Nanobody mutations at a helical site on kinesin light chain

The site addressed here lies on the helices of a kinesin light chain from Rotaria, and it poses a mixed chemical problem. Leucine, isoleucine, tyrosine and phenylalanine side chains offer greasy surface, but lysines, an arginine and aspartates are interleaved with them. A binder has to cover the nonpolar patches without burying the charges unpaired. The binder is a nanobody, numbered sequentially along the chain shown. All structures and binding outcomes below come from a structure prediction model; none is measured, and whether any of these designs binds in reality is unknown.

Target, kinesin light chain: MRQKFLHENYLDLADSYHSIGSLHSDIVNYLKALDFYDRALKISEKTLPENHPVVAATYRDIGTVYNHMGNYSEALKFHDTALKIKENVLPDNHSDIATSCDSIGSVYNNMGNYSKALEFTIKHAK

Starting nanobody: QVQLVESGGGLVQAGGSLRLSCAASGRTFSDSLVAWFRQAPGKEREFVAAVSYFGIKLYADSVKGRFTISRDNAKNTVFLQMNSLKPEDTAVYYCAAFVSEEEYDTTDELFYWGQGTQVTVSS

Folding the sequences together gives this model.
Amino acid sequence: MRQKFLHENYLDLADSYHSIGSLHSDIVNYLKALDFYDRALKISEKTLPENHPVVAATYRDIGTVYNHMGNYSEALKFHDTALKIKENVLPDNHSDIATSCDSIGSVYNNMGNYSKALEFTIKHAK
Amino acid sequence: QVQLVESGGGLVQAGGSLRLSCAASGRTFSDSLVAWFRQAPGKEREFVAAVSYFGIKLYADSVKGRFTISRDNAKNTVFLQMNSLKPEDTAVYYCAAFVSEEEYDTTDELFYWGQGTQVTVSS
């Protein structure tokens, strides 16, 4: 019972840190958002399988922060990590896969690489 | 309480390098993101670089490609390697760590701040 209770508390804590990070991202407090996302990853590393939805969502949201700050190489890295997690457990036409492709397209668009941006934007449509 | 101590500042010629260190006194950084800020005379304090416990790194555009942040969690130390220094990098450099999650709802403070270390880059 104690180990099951502690495990469930760690899962809830990781989800809570991810939710707090998302709120701070919306108010343009990027550093605070990244701190909370990092805390979510640390707990997830200890308590969740690497393909858990919270892990993928956390990497996606970190990538979004990097994109907003103009750090496009790191944004692509984190969005690609999130996409690979989703591709491991979801069918190719799943809406979460499409969302990741749109996120990657947004980064390429901000970089001025419009051919790659278009490629990722239409990838899931077909 | 967290006390942060910066070291490694000094005088260097343009094009030179310095390595700043930030160590926690009496306590670990815990899981906190640690950031470097700097303040030049007559200017507002500005963000330089940050590193999370898990190694997520962020840099200001003005230092990207020249500065590298790293941390050694076992030694409770964060480093800022500053290469290709320019006179406009002259400032007091501050280390900052986020307040703990237990204090989050009870304080408006975002960071615990160090005392600062002077970096002067001559022409």

In the starting model, CDR2 of the binder runs along target residues L34, D38, K42, Y66 and M69. CDR1 places D31 against K42 and L33 against L34 and D35, while CDR3 sets F98 and Y104 around K32. Each mutant below is compared with the working design, which is the best one found up to that point.

The first mutant carries S52V and F54V, both in CDR2. In this binder, the pair is predicted to reduce binding. In the working design, S52 hydrogen-bonds to target D38, and F54 packs on D38, L41 and E45 while its backbone also bonds to D38. The mutant has no reliable modelled pose, so its new contacts cannot be read. Valine at 52 cannot make a side-chain hydrogen bond, which may contribute, but the two mutations are not separated.

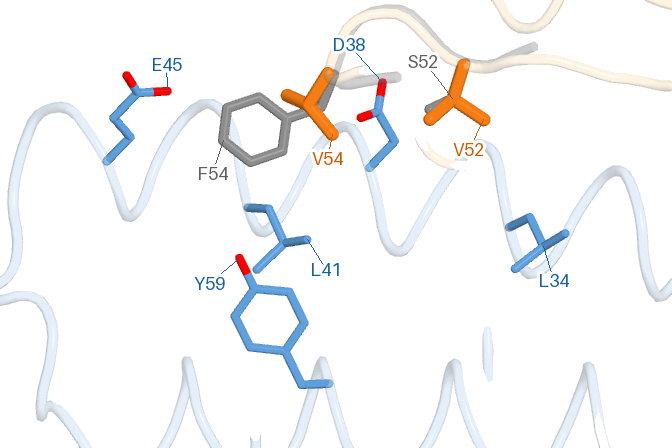
Close-up of S52V and F54V, with the old side chains in gray, the new ones in orange and target residues including L34, D38, L41 and E45 in blue. Dashes in these pictures mark polar contacts in a single prediction; the text counts only contacts that most of the models share.

The next mutant carries F54G alone. Predicted binding of the target improves after this mutation, and F54G enters the working design. The phenylalanine's packing on D38, L41 and E45 disappears, yet the backbone hydrogen bond from position 54 to D38 remains. A plausible reading is that a large aromatic ring gains little beside two acidic residues, so its loss costs little.

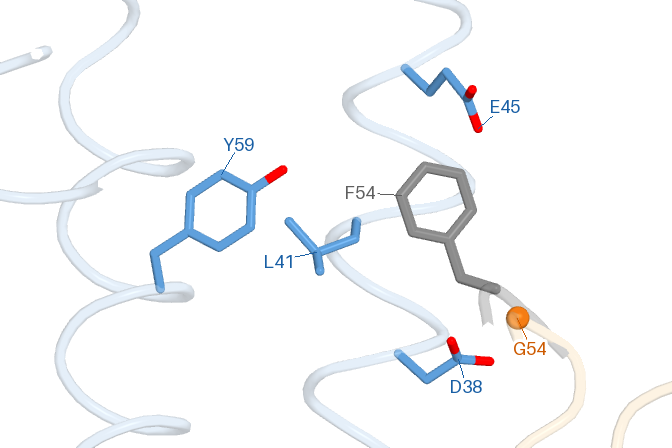
Close-up of F54G near target residues D38, L41 and E45.

Y53W in CDR2 and F98W in CDR3 are then combined. Probably, this mutant binds the target less tightly, according to the prediction, and the working design stands. Before the change, Y53 packs on target K42 and bonds to D38 through its backbone, while F98 packs on L31, K32 and D35. No trustworthy pose is available for the double mutant. Tryptophan is bulkier than either residue it replaces, and the extra size may be hard to fit at one or both positions.

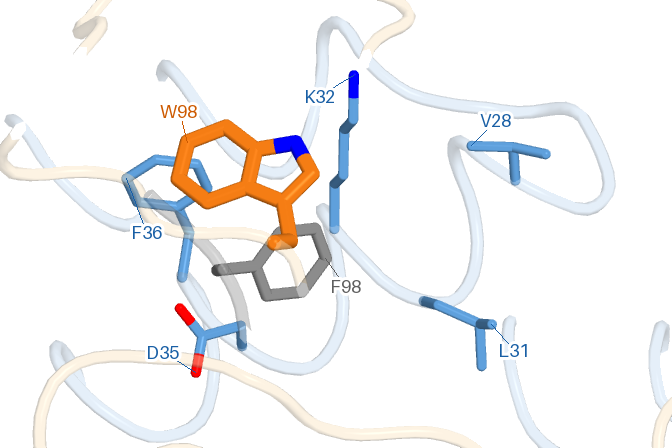
Close-up of F98W near target residues L31, K32 and D35.

Y53G tests position 53 by itself. In this binder, it is predicted to leave binding about unchanged, and it is not carried forward. The packing on K42 and the backbone bond to D38 dwindle to marginal contact, and S32 loses its hydrogen bond to R39. Elsewhere, F37 gains packing on L31 and F47 on M69. These gains may offset the losses, which would suggest that the tyrosine contributes little overall.

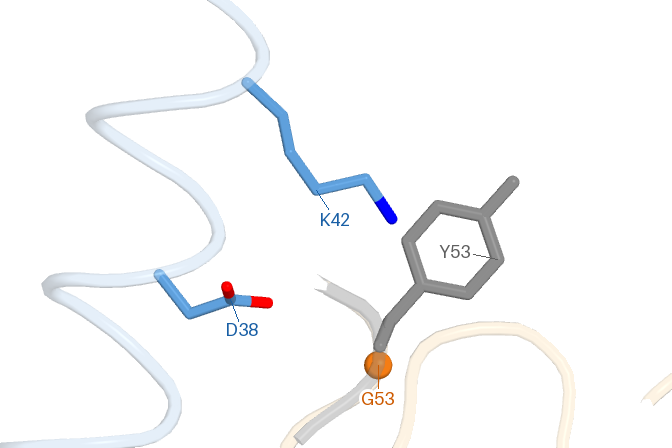
Close-up of Y53G near target residues D38 and K42.

The following mutant pairs I56L with L58F in CDR2. Predicted binding deteriorates sharply, and the working design is kept. There, I56 packs on target L34, D38 and Y66, and L58 on L34, Y66 and M69, so both sit on the greasy part of the site. The mutant's own pose is uncertain. The added bulk of phenylalanine at 58 is one possible cause, but this pair alone cannot assign the loss to either position.

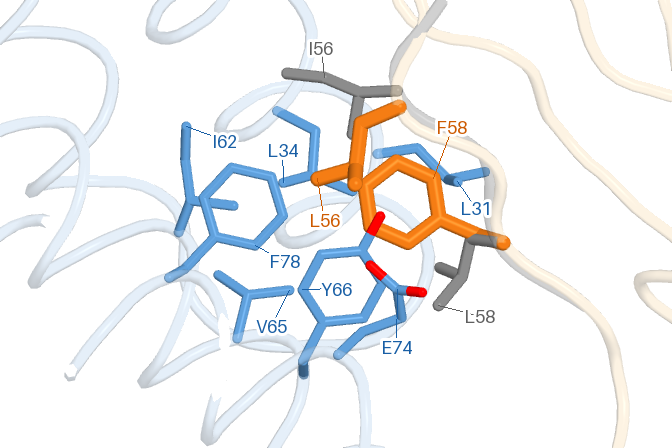
Close-up of I56L and L58F, laid onto the earlier design's pose, near target residues L34, I62, Y66 and F78.

S52T and L58A come next, again both in CDR2. Probably, this mutant binds the target more tightly, by the model's estimate, and both mutations are carried forward. T52 keeps the hydrogen bond to D38 and adds packing on L34, as expected if the extra methyl group finds nonpolar surface. A58 gives up L34 and Y66 but still touches M69, and the neighboring A50 now packs on L31. The shares of the two mutations remain unknown.

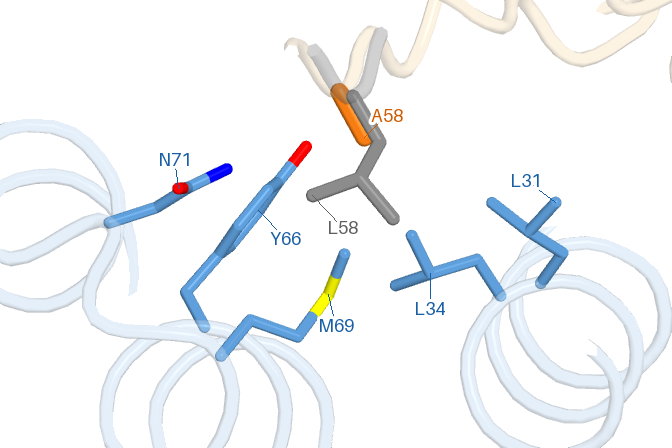
Close-up of L58A near target residues L34, Y66 and M69.

I56L returns, now with E102G in CDR3. In this binder, the pair is predicted to boost binding, and both mutations join the working design. The modelled pose shifts: L56 leaves L34 and Y66, keeps D38, and reaches I62 and F78. Y59 gains a backbone hydrogen bond to N71, while A50 loses L31. Position 102 has no steady target contact before or after. Leucine suits the nonpolar I62 and F78, though the contacts cannot divide the gain between the two mutations.

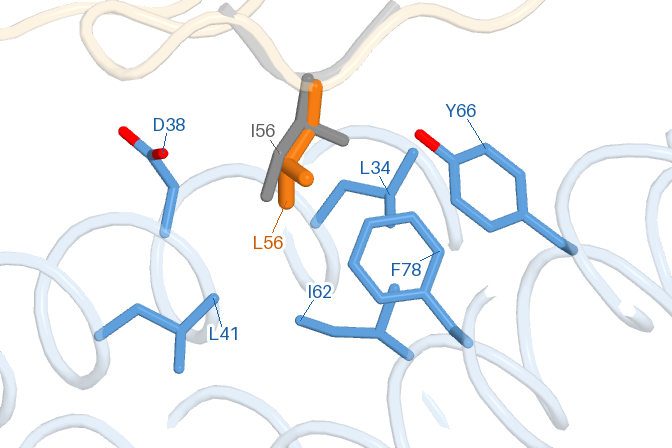
Close-up of I56L near target residues D38, I62, Y66 and F78.

The next mutant joins T52S in CDR2 to F111L, near the end of CDR3. Predicted binding is far weaker after these changes, so the working design does not move. S52 still hydrogen-bonds to D38 but no longer packs on L34, consistent with the loss of a methyl group. F111 has only a marginal contact with L31, and L111 has none that lasts. These small differences do not fully explain so large a drop.

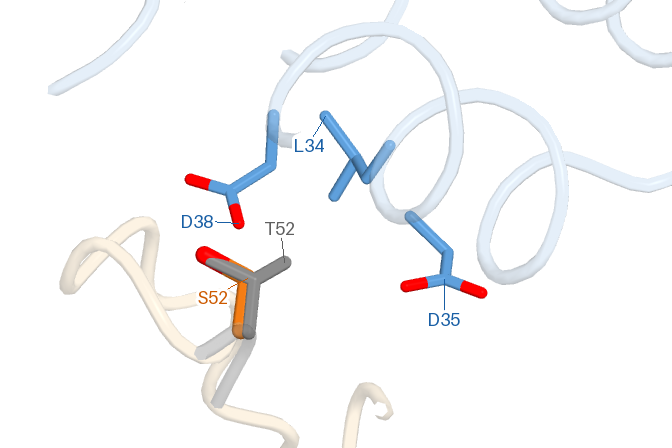
Close-up of T52S near target residues L34, D35 and D38.

Y59H is made alone in CDR2. Probably, it leaves the binder holding the target about as tightly as before, as modelled, and it is set aside. Position 59 bonds to target N71 through its backbone, and that bond is present with either residue. The side chain therefore seems to matter little here.

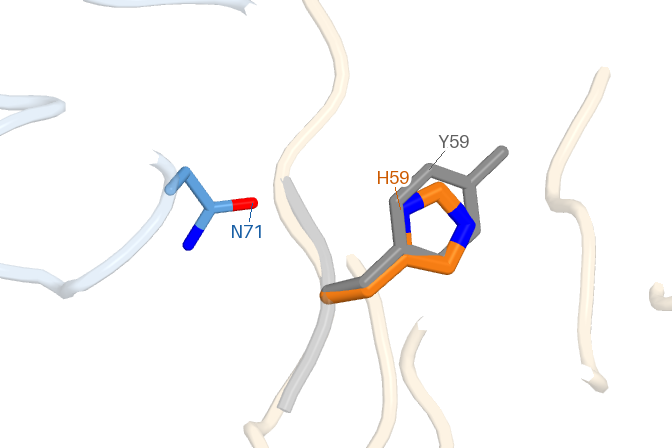
Close-up of Y59H near target residue N71.

Y53D in CDR2 is combined with L110D in CDR3. In this binder, the two mutations are predicted to improve binding, and both are carried forward. Residue 53, which had only slight contact with D38, now forms a salt bridge with K42, a natural match of opposite charges. Position 110 makes no steady contact in either design. Elsewhere, F37 packs on L31, Y104 on L13, and D105 bonds to Y17 through its backbone. The salt bridge is a likely contributor, but L110D may also play a part.

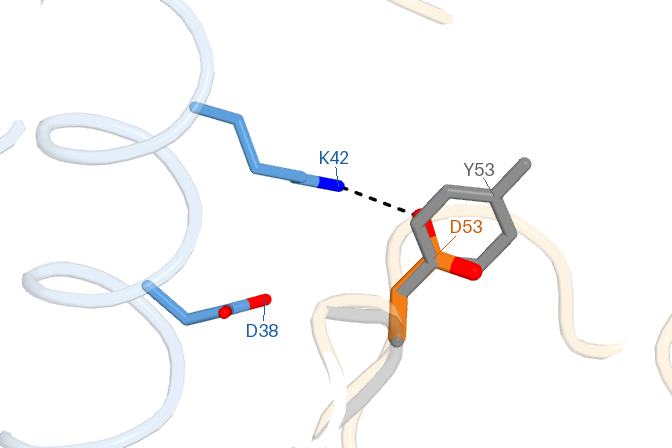
Close-up of Y53D near target residues D38 and K42.

F98Y and V99E, adjacent in CDR3, form the next mutant. Predicted binding remains comparable, and the working design is unchanged. Y98 keeps its packing on K32 and D35 but loses L31, while position 99 has no steady target contact with either residue. Retaining an aromatic ring at 98 probably preserves most of what matters there.

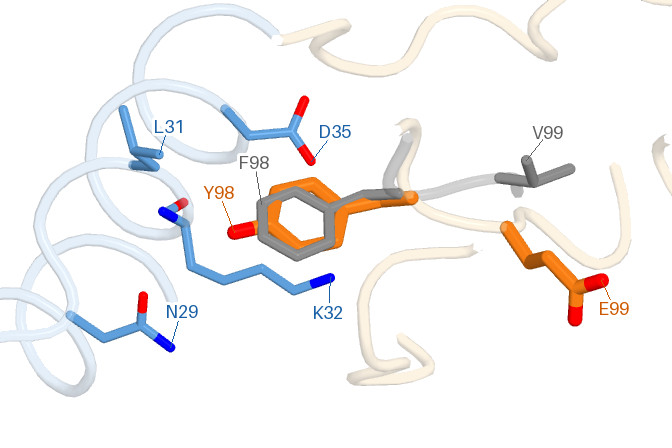
Close-up of F98Y and V99E near target residues L31, K32 and D35.

F98Y is tried again, this time with Y104F in CDR3. Probably, this mutant binds just as tightly, in the model's view, and it is not adopted. Y98 again keeps K32 and D35 without L31. F104 retains Y10 and L13 but loses I43, and E103 gains a salt bridge with K46. Both positions stay aromatic, which may be why the balance barely changes.

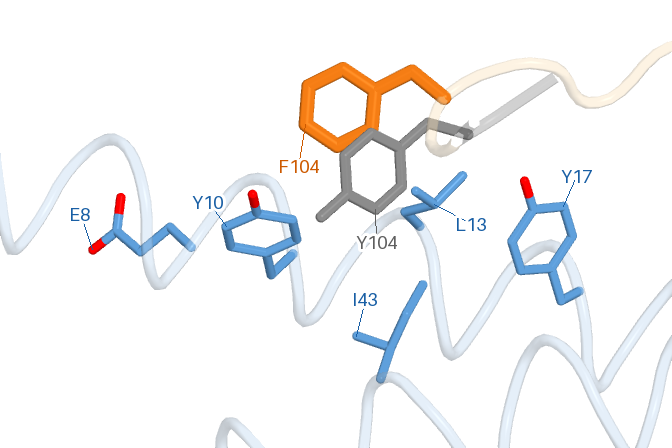
Close-up of Y104F near target residues Y10, L13, Y17 and I43.

L33I in CDR1 is paired with F111V in CDR3. In this binder, the pair is predicted to reduce binding severely, and the working design is retained. L33 packs on L31 and D35 and bonds to D35 through its backbone; F111 packs on L31. The mutant yields no dependable pose. Both replacements are nonpolar, so a loss of greasy character does not explain the result; a change of side-chain shape or size may, at either position.

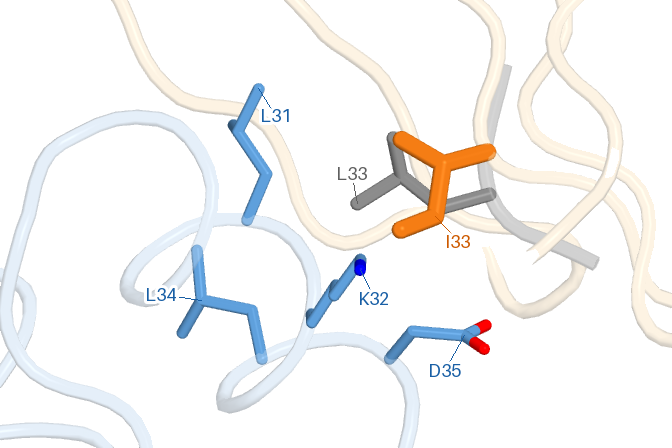
Close-up of L33I near target residues L31, L34 and D35.

K57T is made alone in CDR2. Predicted binding of the target stays about the same, and the mutation is not kept. The residue's contact is a backbone hydrogen bond to Y66, which threonine preserves, and L56 adds packing on L34. The lysine side chain appears dispensable for this contact.

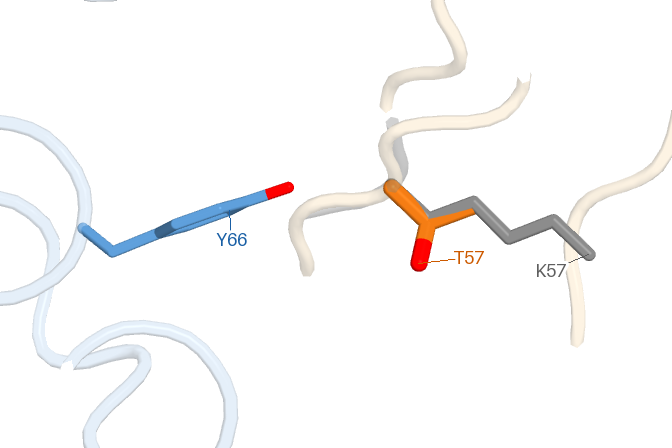
Close-up of K57T near target residue Y66.

S100G and Y104F are combined in CDR3. Probably, the mutant binds the target as tightly as the working design, on the model's evidence, and it is not carried forward. S100 only grazes R39, and G100 has no steady contact. F104 keeps L13 but loses Y10 and I43, and the bonds from D105 to Y17 and D108 to H24 also vanish. Why these losses carry no visible penalty is not clear from the contacts.

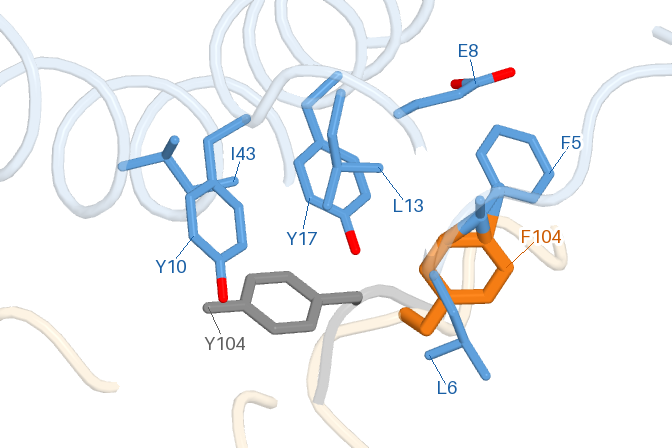
Close-up of Y104F near target residues Y10, L13, Y17 and I43.

L33Y in CDR1 and A58E in CDR2 follow. In this binder, they are predicted to weaken binding greatly, and neither is kept. L33 sits against L31 and D35, and A58 against M69. The mutant's pose cannot be trusted. Tyrosine brings bulk to the first position and glutamate brings charge to a nonpolar contact at the second; either could be harmful, and the pair does not say which.

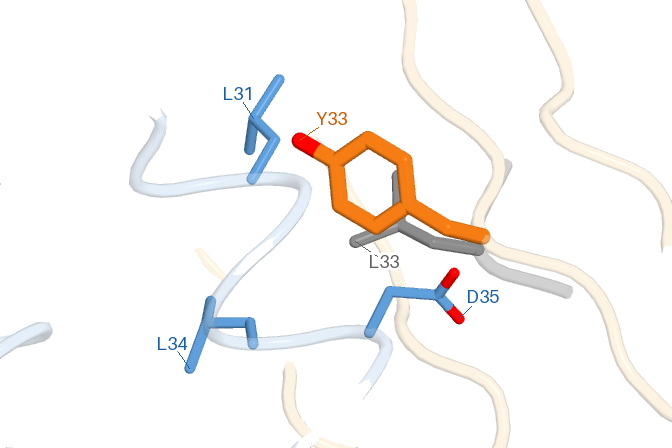
Close-up of L33Y, laid onto the earlier design's pose, near target residues L31, L34 and D35.

T52I in CDR2 is combined with S100G in CDR3. Predicted binding falls steeply, and the working design remains in place. T52 packs on L34 and D38 and hydrogen-bonds to D38, whereas isoleucine has no polar side-chain group to replace that bond. No firm pose emerges. Because S100G is tolerated alongside Y104F, T52I is the more likely source of the loss.

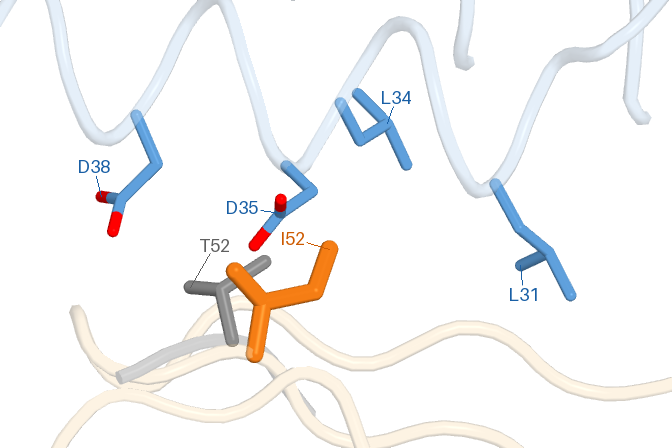
Close-up of T52I near target residues L34, D35 and D38.

The best design overall is the mutant that introduced Y53D and L110D. It differs from the starting nanobody by S52T, Y53D, F54G, I56L, L58A, E102G and L110D, and its predicted binding is far better.

Final nanobody: QVQLVESGGGLVQAGGSLRLSCAASGRTFSDSLVAWFRQAPGKEREFVAAVTDGGLKAYADSVKGRFTISRDNAKNTVFLQMNSLKPEDTAVYYCAAFVSEGEYDTTDEDFYWGQGTQVTVSS

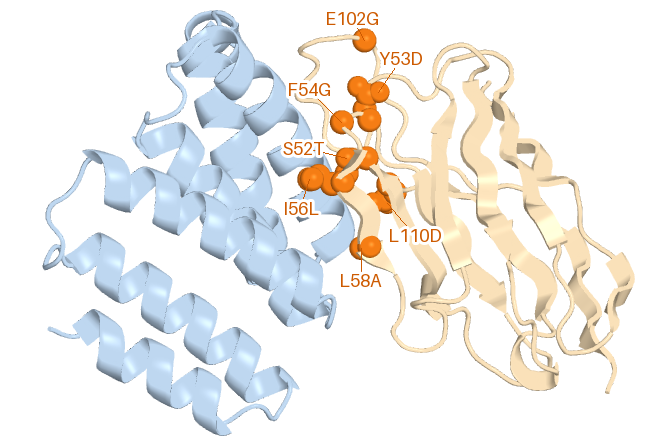
The whole final complex, with the target in pale blue, the binder in pale orange and the side chains that differ from the start as orange spheres.

For this target, the predictions favor a CDR2 that matches each neighbor in turn. Position 52 does best with threonine, which combines a hydrogen bond to D38 with packing on L34; valine, serine and isoleucine all appear in weaker mutants, though never alone. Position 53 suits an acid facing K42, while glycine there is merely neutral. Glycine at 54 is favored over phenylalanine, and leucine at 56 fits the greasy patch of I62 and F78 when 58 is small. At 58, alanine against M69 appears in a successful pair, while phenylalanine and glutamate appear in poor ones.

In CDR1, leucine at 33 is best left alone, since both mutants that change it fare much worse, albeit with a second mutation each time. In CDR3, an aromatic residue suits 98, where tyrosine substitutes for phenylalanine but tryptophan is suspect, and 104 accepts tyrosine or phenylalanine. F111 is also prudent to keep, although its replacements were tested only in pairs. Positions 57 and 59 contact the target through their backbones and tolerate the side-chain changes tried. The main things to avoid are extra bulk in the close-packed parts of CDR2, charge against M69, and the loss of the polar partner for D38.